Designing an antibody Fv against a TetR-family regulator

The surface our binder covers is a patch of helices and loops, rich in arginine, on a TetR-family regulatory protein from Actinomycetes. Every structure and binding effect we discuss is a computed prediction and may be mistaken.

Here is the target: MLLVTATNDLRERRRLATQGEIEAVALELFAERGSERTTVEDIAAAAGVSQRTFFRYFPTKEDAALGVNRSFQEAFTAELARGRNVFEAVEATLAGLRTRDGAVERLLRVRCLLARDDNLNRAAIAFDTQACHSNQKLMGGTLRARVVMETVSVALRASLDDWALRRHDGEDADLLEIFREACRYTNLTETP

And here is the starting Fv: VH: EVQLVQSGAEVKKPGSSVKVSCKASGYTFSSSSINWVRQAPGQGLEWMGEIDLFDDEIFYAQKFQGRVTITADKSTSTAYMELSSLRSEDTAVYYCARSGDGDGRGVALDYWGQGTTVTVSS VL: DIQMTQSPSSLSASVGDRVTITCRISENSRFGLAWYQQKPGKAPKLLIYAADKLEDGVPSRFSGSGSGTDFTLTISSLQPEDFATYYCQHFSRDSLTFGQGTKLEIK

Predicted complex (target, then binder):
Amino acid sequence: MLLVTATNDLRERRRLATQGEIEAVALELFAERGSERTTVEDIAAAAGVSQRTFFRYFPTKEDAALGVNRSFQEAFTAELARGRNVFEAVEATLAGLRTRDGAVERLLRVRCLLARDDNLNRAAIAFDTQACHSNQKLMGGTLRARVVMETVSVALRASLDDWALRRHDGEDADLLEIFREACRYTNLTETP
Amino acid sequence: EVQLVQSGAEVKKPGSSVKVSCKASGYTFSSSSINWVRQAPGQGLEWMGEIDLFDDEIFYAQKFQGRVTITADKSTSTAYMELSSLRSEDTAVYYCARSGDGDGRGVALDYWGQGTTVTVSS
Amino acid sequence: DIQMTQSPSSLSASVGDRVTITCRISENSRFGLAWYQQKPGKAPKLLIYAADKLEDGVPSRFSGSGSGTDFTLTISSLQPEDFATYYCQHFSRDSLTFGQGTKLEIK
């Protein structure tokens, strides 16, 4: 049991390291050449893996750029499971980014890419739309759940876009404060 | 031309082992993966495992974990599958197949060996 | 725990018929499905990859469609050489799963 557990831990750490390296290489190449001029073969070669290994982790090249979106969704659903409402769950998830090494910088890098790469932006929107629908189901699938989730998703996307623009322009912008401001424009409250 | 050529048919007794070879040619062996798939008489296809020849990582179907060993020799471009503790229900045709490589086919099995018939009888 | 259901299990059809075979998976297929043709005594042959991409050398009467959990293989005008067994295949991160097969027989 102990030896099997240690072997499983090492295998999982190796897989996460490989996944992370592929993601980092993909973001670098997309920043240099744009996503439409970057192939899976280019990414795999630069990451030192086969194309087969790439497809073990990512169904498409665009999916390799969406690690921050997946991580956000995971953290958000964990906060909902703790009994937070939707607004509180987003705030806790955004606050949590400050405590993880390099997480804010990775998020900013991705948001800046999405601002100038239509292909990646379409992929990110598709992911976020599916995540929103999944979250609505977690909340019971009511009309209120749908309206609240859709509205918060729009506020969050607008906040991320605004934040990325300000940071690109050299401003010291606080994403959580921008999100709080965006929520005030919605005139929605999540009442117990 | 991509080819996967397998070793010949085998007749085995219960409790013994069989080792099937799959020699690849016509492409860069280390750039792709080899999968092993079996098919019992009158039955469907059953995936057994995969070796990624770039980094030698091996994956086994849970059903065969502990009985199957997948290996490769890169100097001869040959993959191997060994199945131990044979039973009559292991009577099947065993195929090797390549996962799609530099052509962008993803995870599909684009080339298959001719199959190796293994008969387990007392 | 992936469940795959391929329908129908067998089908009788005439030359010239349009044939549709379906494959349903218990979860969204991130990687899309592949479709294979197998004739008796032969290895399977790849027809369609990534749900709807035709493999080189496969006749254009074969097509694939679908997304998420529901996928379809269509043969638009059946030819004598198309009588075979057809399999769908789904890829999970570390494993592959085949449908149980659809035997297509001449009527």

Numbering runs sequentially along each chain. Binder residues carry the label VH or VL, and unlabelled residues belong to the target. At the outset, acidic binder residues meet Arg11, Arg15, Arg52 and Arg56, while hydrophobic ones rest against Phe55 and Pro59. Each step modifies the best design so far, which we call the parent sequence.

1. We begin with VH E50Q and D101S, plus VL F91Q and R93Q. VH Glu50 forms salt bridges with Arg52 and Arg56, and VH Asp101 grazes Gln51. VL Phe91 lies against those same arginines, while VL Arg93 touches Arg15 and Arg56. For this binder, the combination is predicted to hinder binding severely. No reliable pose emerges. Losing the glutamate's charge is a plausible cause, but we cannot separate the substitutions.

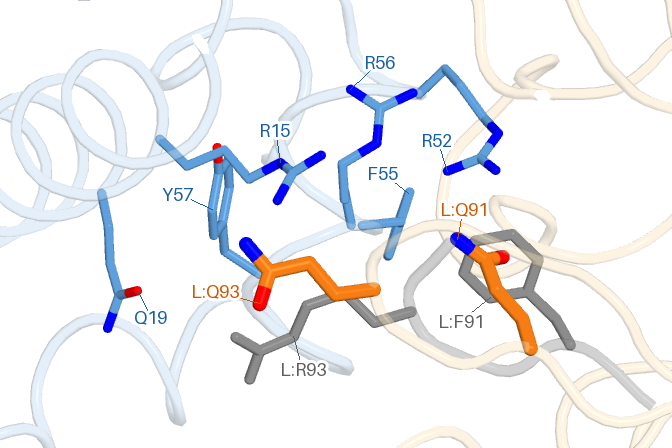
VL R93Q and F91Q near Arg15, Arg52 and Arg56, with old side chains gray, new ones orange and target residues blue. Throughout, dashed lines are the polar contacts of just the one model drawn; only those that persist from model to model count as bonds in the text.

2. Next come VH S33A, E50S and F54Y, with VL N28K. VH Ser33 touches Arg52, VH Glu50 pairs with Arg52 and Arg56, and VH Phe54 covers Gly48 through Ser50. VL Asn28 has no lasting contact. For this variant, binding is expected to decrease sharply relative to the parent sequence. Again the pose is uncertain, and again VH Glu50 is missing, which is suggestive but not proof.

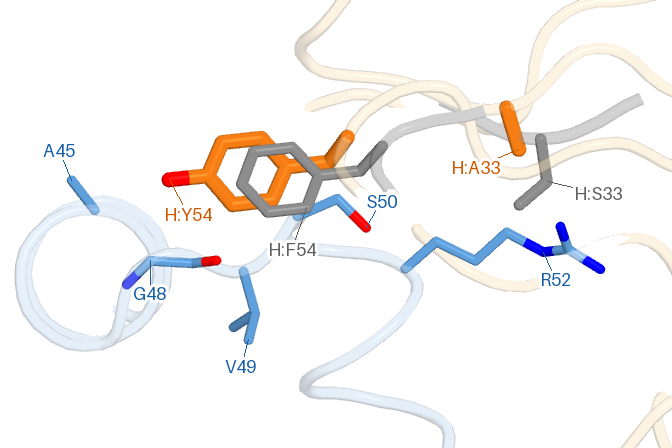
VH F54Y and S33A with Gly48, Val49, Ser50 and Arg52.

3. Now take VH D52S, where the aspartate hydrogen-bonds to Thr53. It seems from the prediction that this substitution is unfavorable to binding. We have no trustworthy pose to inspect, but serine is shorter and uncharged, so it may neither reach Thr53 nor complement the nearby arginines.

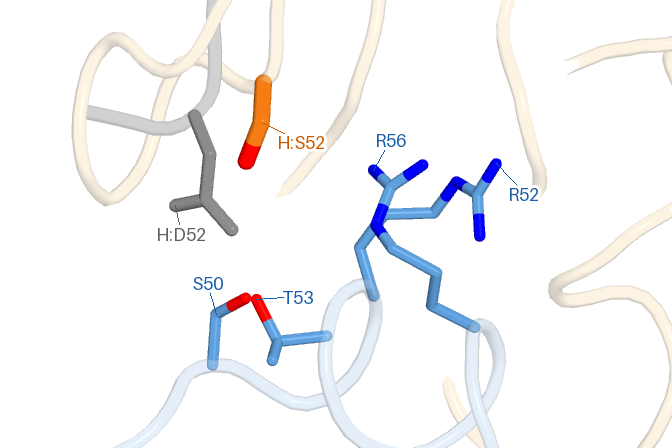
VH D52S with Ser50, Arg52, Thr53 and Arg56.

4. VL R30F replaces an arginine that rests on Pro59 and pairs with Asp63, though it also lies near the like-charged Arg70. With phenylalanine introduced, predicted affinity falls. The ring keeps the Pro59 contact but cannot form the salt bridge, which apparently matters more than any repulsion relieved. The starting design remains our parent sequence.

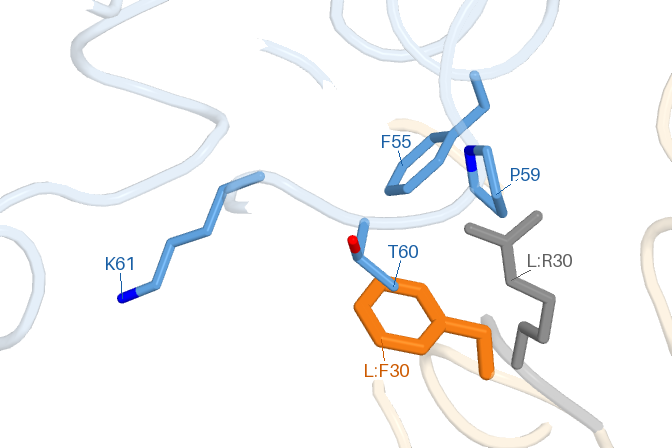
VL R30F with Phe55, Pro59, Thr60 and Lys61.

5. VH G102R changes a CDR-H3 glycine that only brushes Glu41 and Gln51. For this binder, the substitution is predicted to help binding, and it joins the parent sequence. The arginine itself hardly reaches Phe55. Elsewhere, VH Ser33 and the backbone of VH Gly106 gain hydrogen bonds to Arg52, while some packing is lost. The benefit may be indirect, since replacing a flexible glycine can reshape a loop.

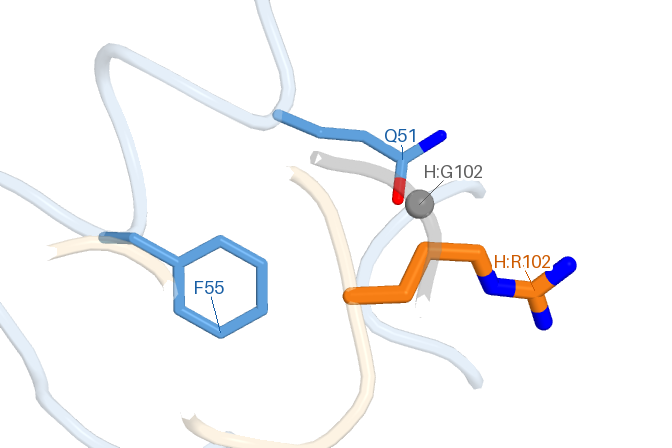
VH G102R with Gln51 and Phe55.

6. This step combines VH F54Q, I58D and G106A with VL F31M. VH Phe54 covers Val49 and Ser50, and the backbones of VH Ile58 and VH Gly106 bond to Arg11 and Arg52, respectively. VL Phe31 lies along Arg56 through Pro59. In this variant, binding is expected to increase, so we carry the whole set forward.

The pose shifts, and both backbone bonds survive. VH Ala106 adds packing against Gln51, Arg52 and Phe55, VL Met31 meets Phe55 and Pro59, and VH Gln54 retains Ser50. VH Asn35 now bonds to Arg52 as VH Ser99 stops doing so, and VH Asp55 gains a bond to the Ser50 backbone. A snugger fit is plausible, but no single substitution can take the credit.

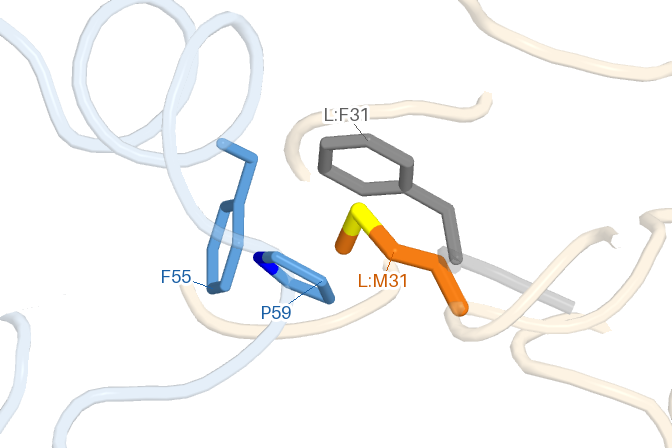
VL F31M with Phe55 and Pro59.

7. VH V107T alters a valine lying against Phe55. It seems in the model that this substitution is inconsequential for binding. Threonine has a similar branched shape and keeps the contact, so shape may be what counts here. The parent sequence keeps its valine.

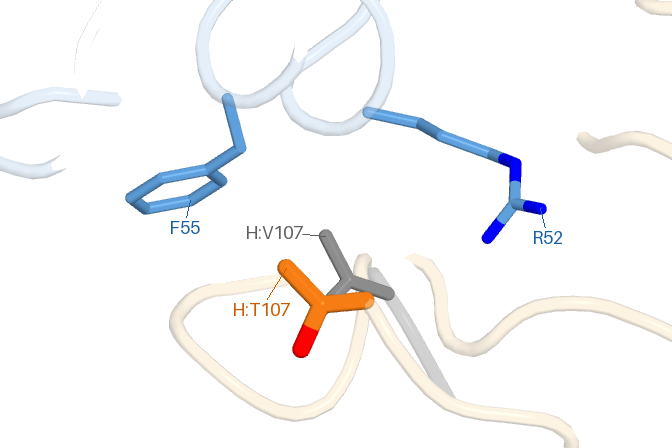
VH V107T with Arg52 and Phe55.

8. VH S99D puts an acid in place of a serine that nestles against Arg52. With it introduced, predicted affinity falls steeply. A salt bridge to Arg52 does form, but the pose moves. VH Ser33 and VH Asn35 lose their hydrogen bonds to that arginine, and VH Asp103 loses its backbone bond to Gln51. The new pairing probably costs more than it supplies.

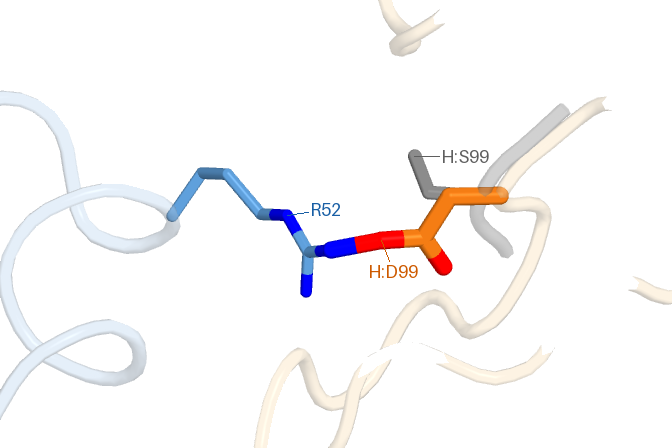
VH S99D with Arg52.

9. VL F91D replaces a ring that contacts Arg52, Phe55 and Arg56. For this binder, the substitution is predicted to hinder binding greatly. The aspartate pairs with Arg52, but the ring's packing disappears, along with the bonds from VH Ser33 and VH Asn35. Charge looks like a poor replacement for a broad aromatic surface here.

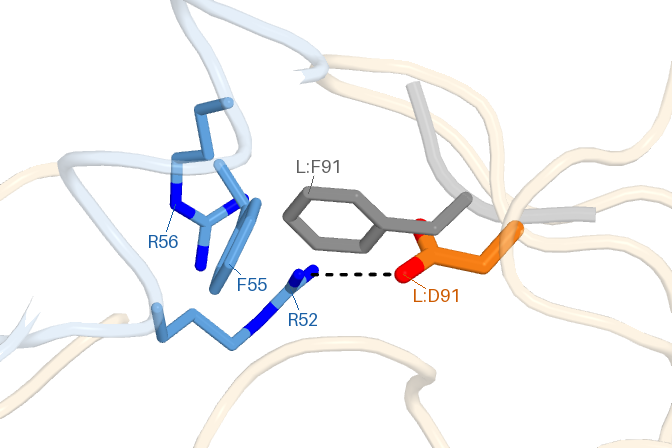
VL F91D with Arg52, Phe55 and Arg56.

10. Consider VH S33G, E50Y and R102K, with VL M31K. VH Ser33 bonds to Arg52, VH Glu50 bridges Arg52 and Arg56, VH Arg102 skims Gln51, and VL Met31 touches Phe55 and Pro59. Binding of this variant is expected to drop far below that of the parent sequence. No dependable pose is found. Stripping polar partners from Arg52 could explain it, as could placing a charge on a hydrophobic patch.

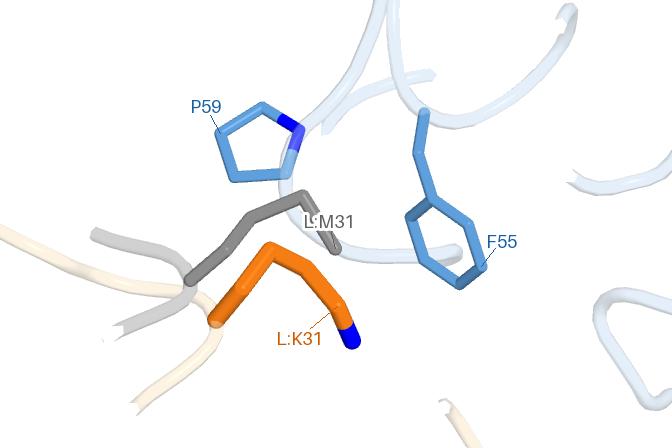
VL M31K with Phe55 and Pro59.

11. Here we make VH Q54K and D110A, plus VL F91Y and D94E. VH Gln54 touches Ser50, and VH Asp110 has no persistent contact. VL Phe91 lies against Arg52, Phe55 and Arg56, and VL Asp94 pairs with Arg15. It seems from the prediction that this set is strongly unfavorable to binding.

VL Glu94 keeps the salt bridge and VH Lys54 touches Val49, but VL Tyr91 misses Arg56. Hydrogen bonds from VH Ser33, VH Asp55 and VL Arg93 also vanish. Either those losses or the more positive charge, facing a basic surface, might be responsible.

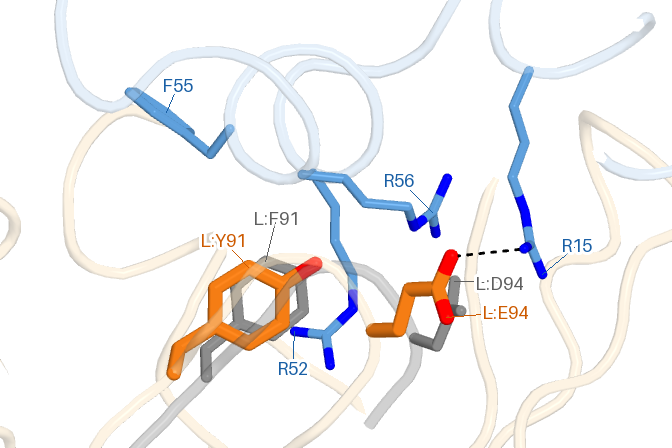
VL F91Y and D94E with Arg15, Arg52, Phe55 and Arg56.

12. Now we try VH Q54F and S99D, with VL M31F and F91P. In the parent sequence, VH Gln54 touches Ser50, VH Ser99 touches Arg52, VL Met31 meets Phe55 and Pro59, and VL Phe91 contacts Arg52, Phe55 and Arg56. With these introduced, predicted affinity falls.

In a shifted pose, VH Phe54 covers Val49 and Ser50, and VL Phe31 meets Arg56 and Pro59. VH Asp99 pairs with Arg52, VH Asn35 loses its bond there, and VL Pro91 makes no stable contact. The contacts do not explain why this decline is milder than with VH S99D alone.

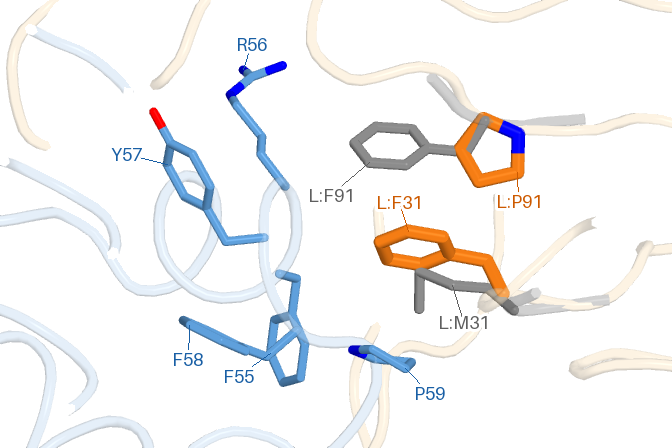
VL M31F and F91P with Phe55, Arg56 and Pro59.

13. VH S99E offers a longer acid in place of the serine beside Arg52. For this binder, it is predicted to hinder binding substantially. Glutamate both packs against Arg52 and pairs with it, yet the pose shifts and the bonds from VH Ser33 and VH Asn35 are lost. Like aspartate, it appears to disturb the arginine's existing arrangement.

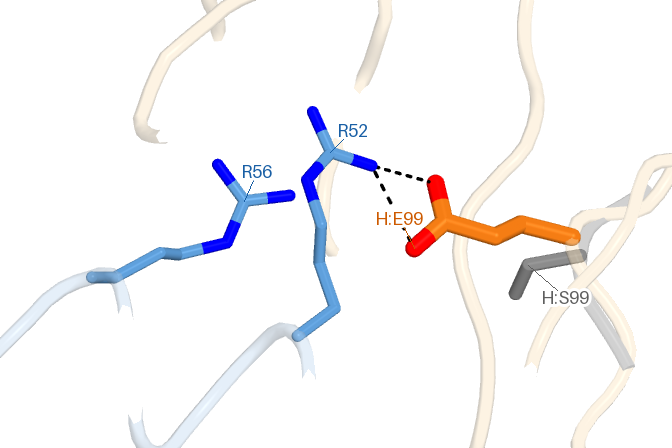
VH S99E with Arg52 and Arg56.

14. We turn to VH D55I, R102K and A106K, with VL R30S. VH Asp55 touches Val49 and bonds to Ser50 and Thr53, while VH Arg102 grazes Gln51. VH Ala106 fits against Gln51, Arg52 and Phe55, and VL Arg30 touches Pro59 and pairs with Asp63. For this variant, binding is expected to decrease greatly.

The pose moves, VH Ile55 makes only glancing contacts, and neither lysine engages the target. VL Ser30 bonds to the Pro59 backbone, but the salt bridge is gone. The damage is probably shared among several lost interactions.

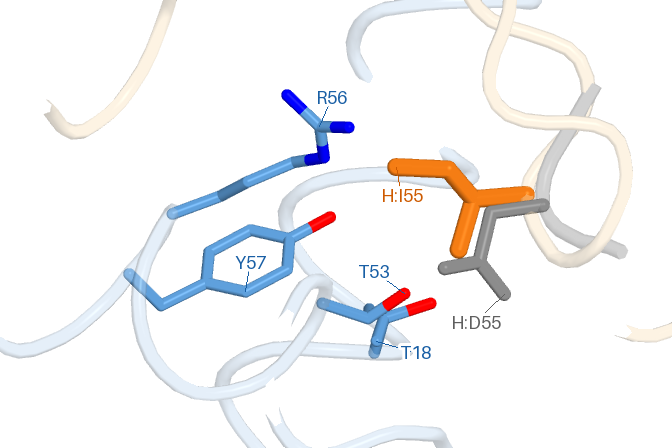
VH D55I with Thr18, Thr53, Arg56 and Tyr57.

15. VH G104L changes a CDR-H3 glycine with no regular target contact. It seems from the prediction that this substitution is favorable to binding, and we keep it. Leucine settles against Phe55, while VH Ala106 gives up its own contact with that ring. The larger hydrophobic side chain presumably covers it better.

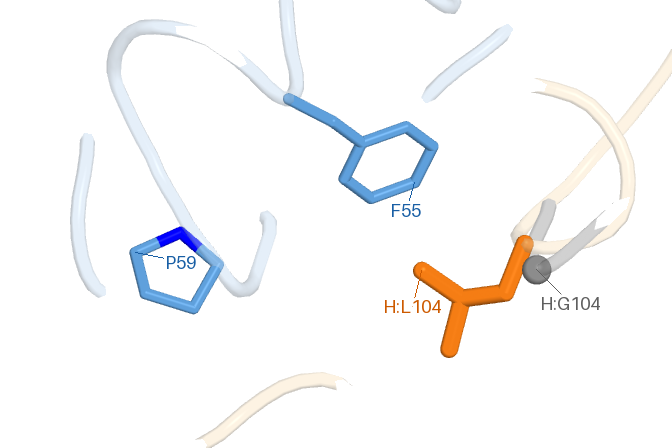
VH G104L with Phe55 and Pro59.

Our best design therefore carries VH F54Q, I58D, G102R, G104L and G106A, together with VL F31M. It is predicted to bind far better than the starting Fv, and its interface is modelled with confidence.

Here is its sequence: VH: EVQLVQSGAEVKKPGSSVKVSCKASGYTFSSSSINWVRQAPGQGLEWMGEIDLQDDEDFYAQKFQGRVTITADKSTSTAYMELSSLRSEDTAVYYCARSGDRDLRAVALDYWGQGTTVTVSS VL: DIQMTQSPSSLSASVGDRVTITCRISENSRMGLAWYQQKPGKAPKLLIYAADKLEDGVPSRFSGSGSGTDFTLTISSLQPEDFATYYCQHFSRDSLTFGQGTKLEIK

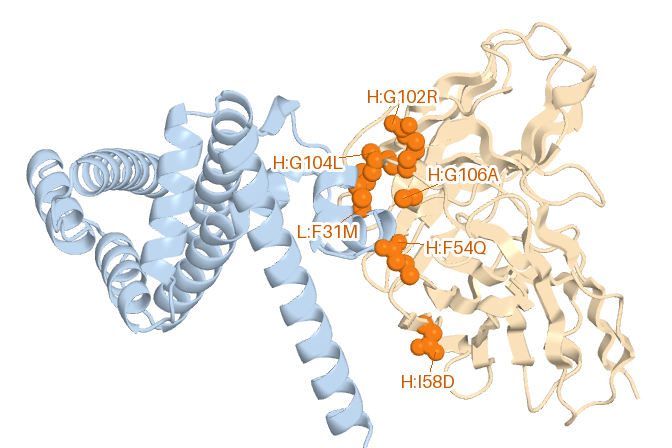
The final complex, with the target pale blue, the binder pale orange and side chains that differ from the start as orange spheres.

So what does this target want? The predictions favor a precise arrangement around Arg52: hydrogen bonds from VH Ser33, VH Asn35 and the backbone of VH Ala106, a small neutral serine at VH 99, and phenylalanine at VL 91. They also favor keeping VH Glu50, which pairs with Arg52 and Arg56, although it is never changed alone.

Around Phe55 and Pro59, they favor hydrophobic cover from VH Leu104, VL Met31 and VH Val107, where threonine also serves. Arginine at VH 102 appears to help indirectly. Toward the edges, they favor VH Asp52 for Ser50 and Thr53, and VL Arg30 for Asp63. VH Asp55, VH Glu57 and VL Asp94 meet Thr53, Arg11 and Arg15, respectively, though their separate contributions are untested.

What the predictions discourage is giving up these established polar partners, or crowding Arg52 with another acid at VH 99 or VL 91. On this surface, a new salt bridge is expected to be a poor trade when it displaces the hydrogen bonds and packing already there.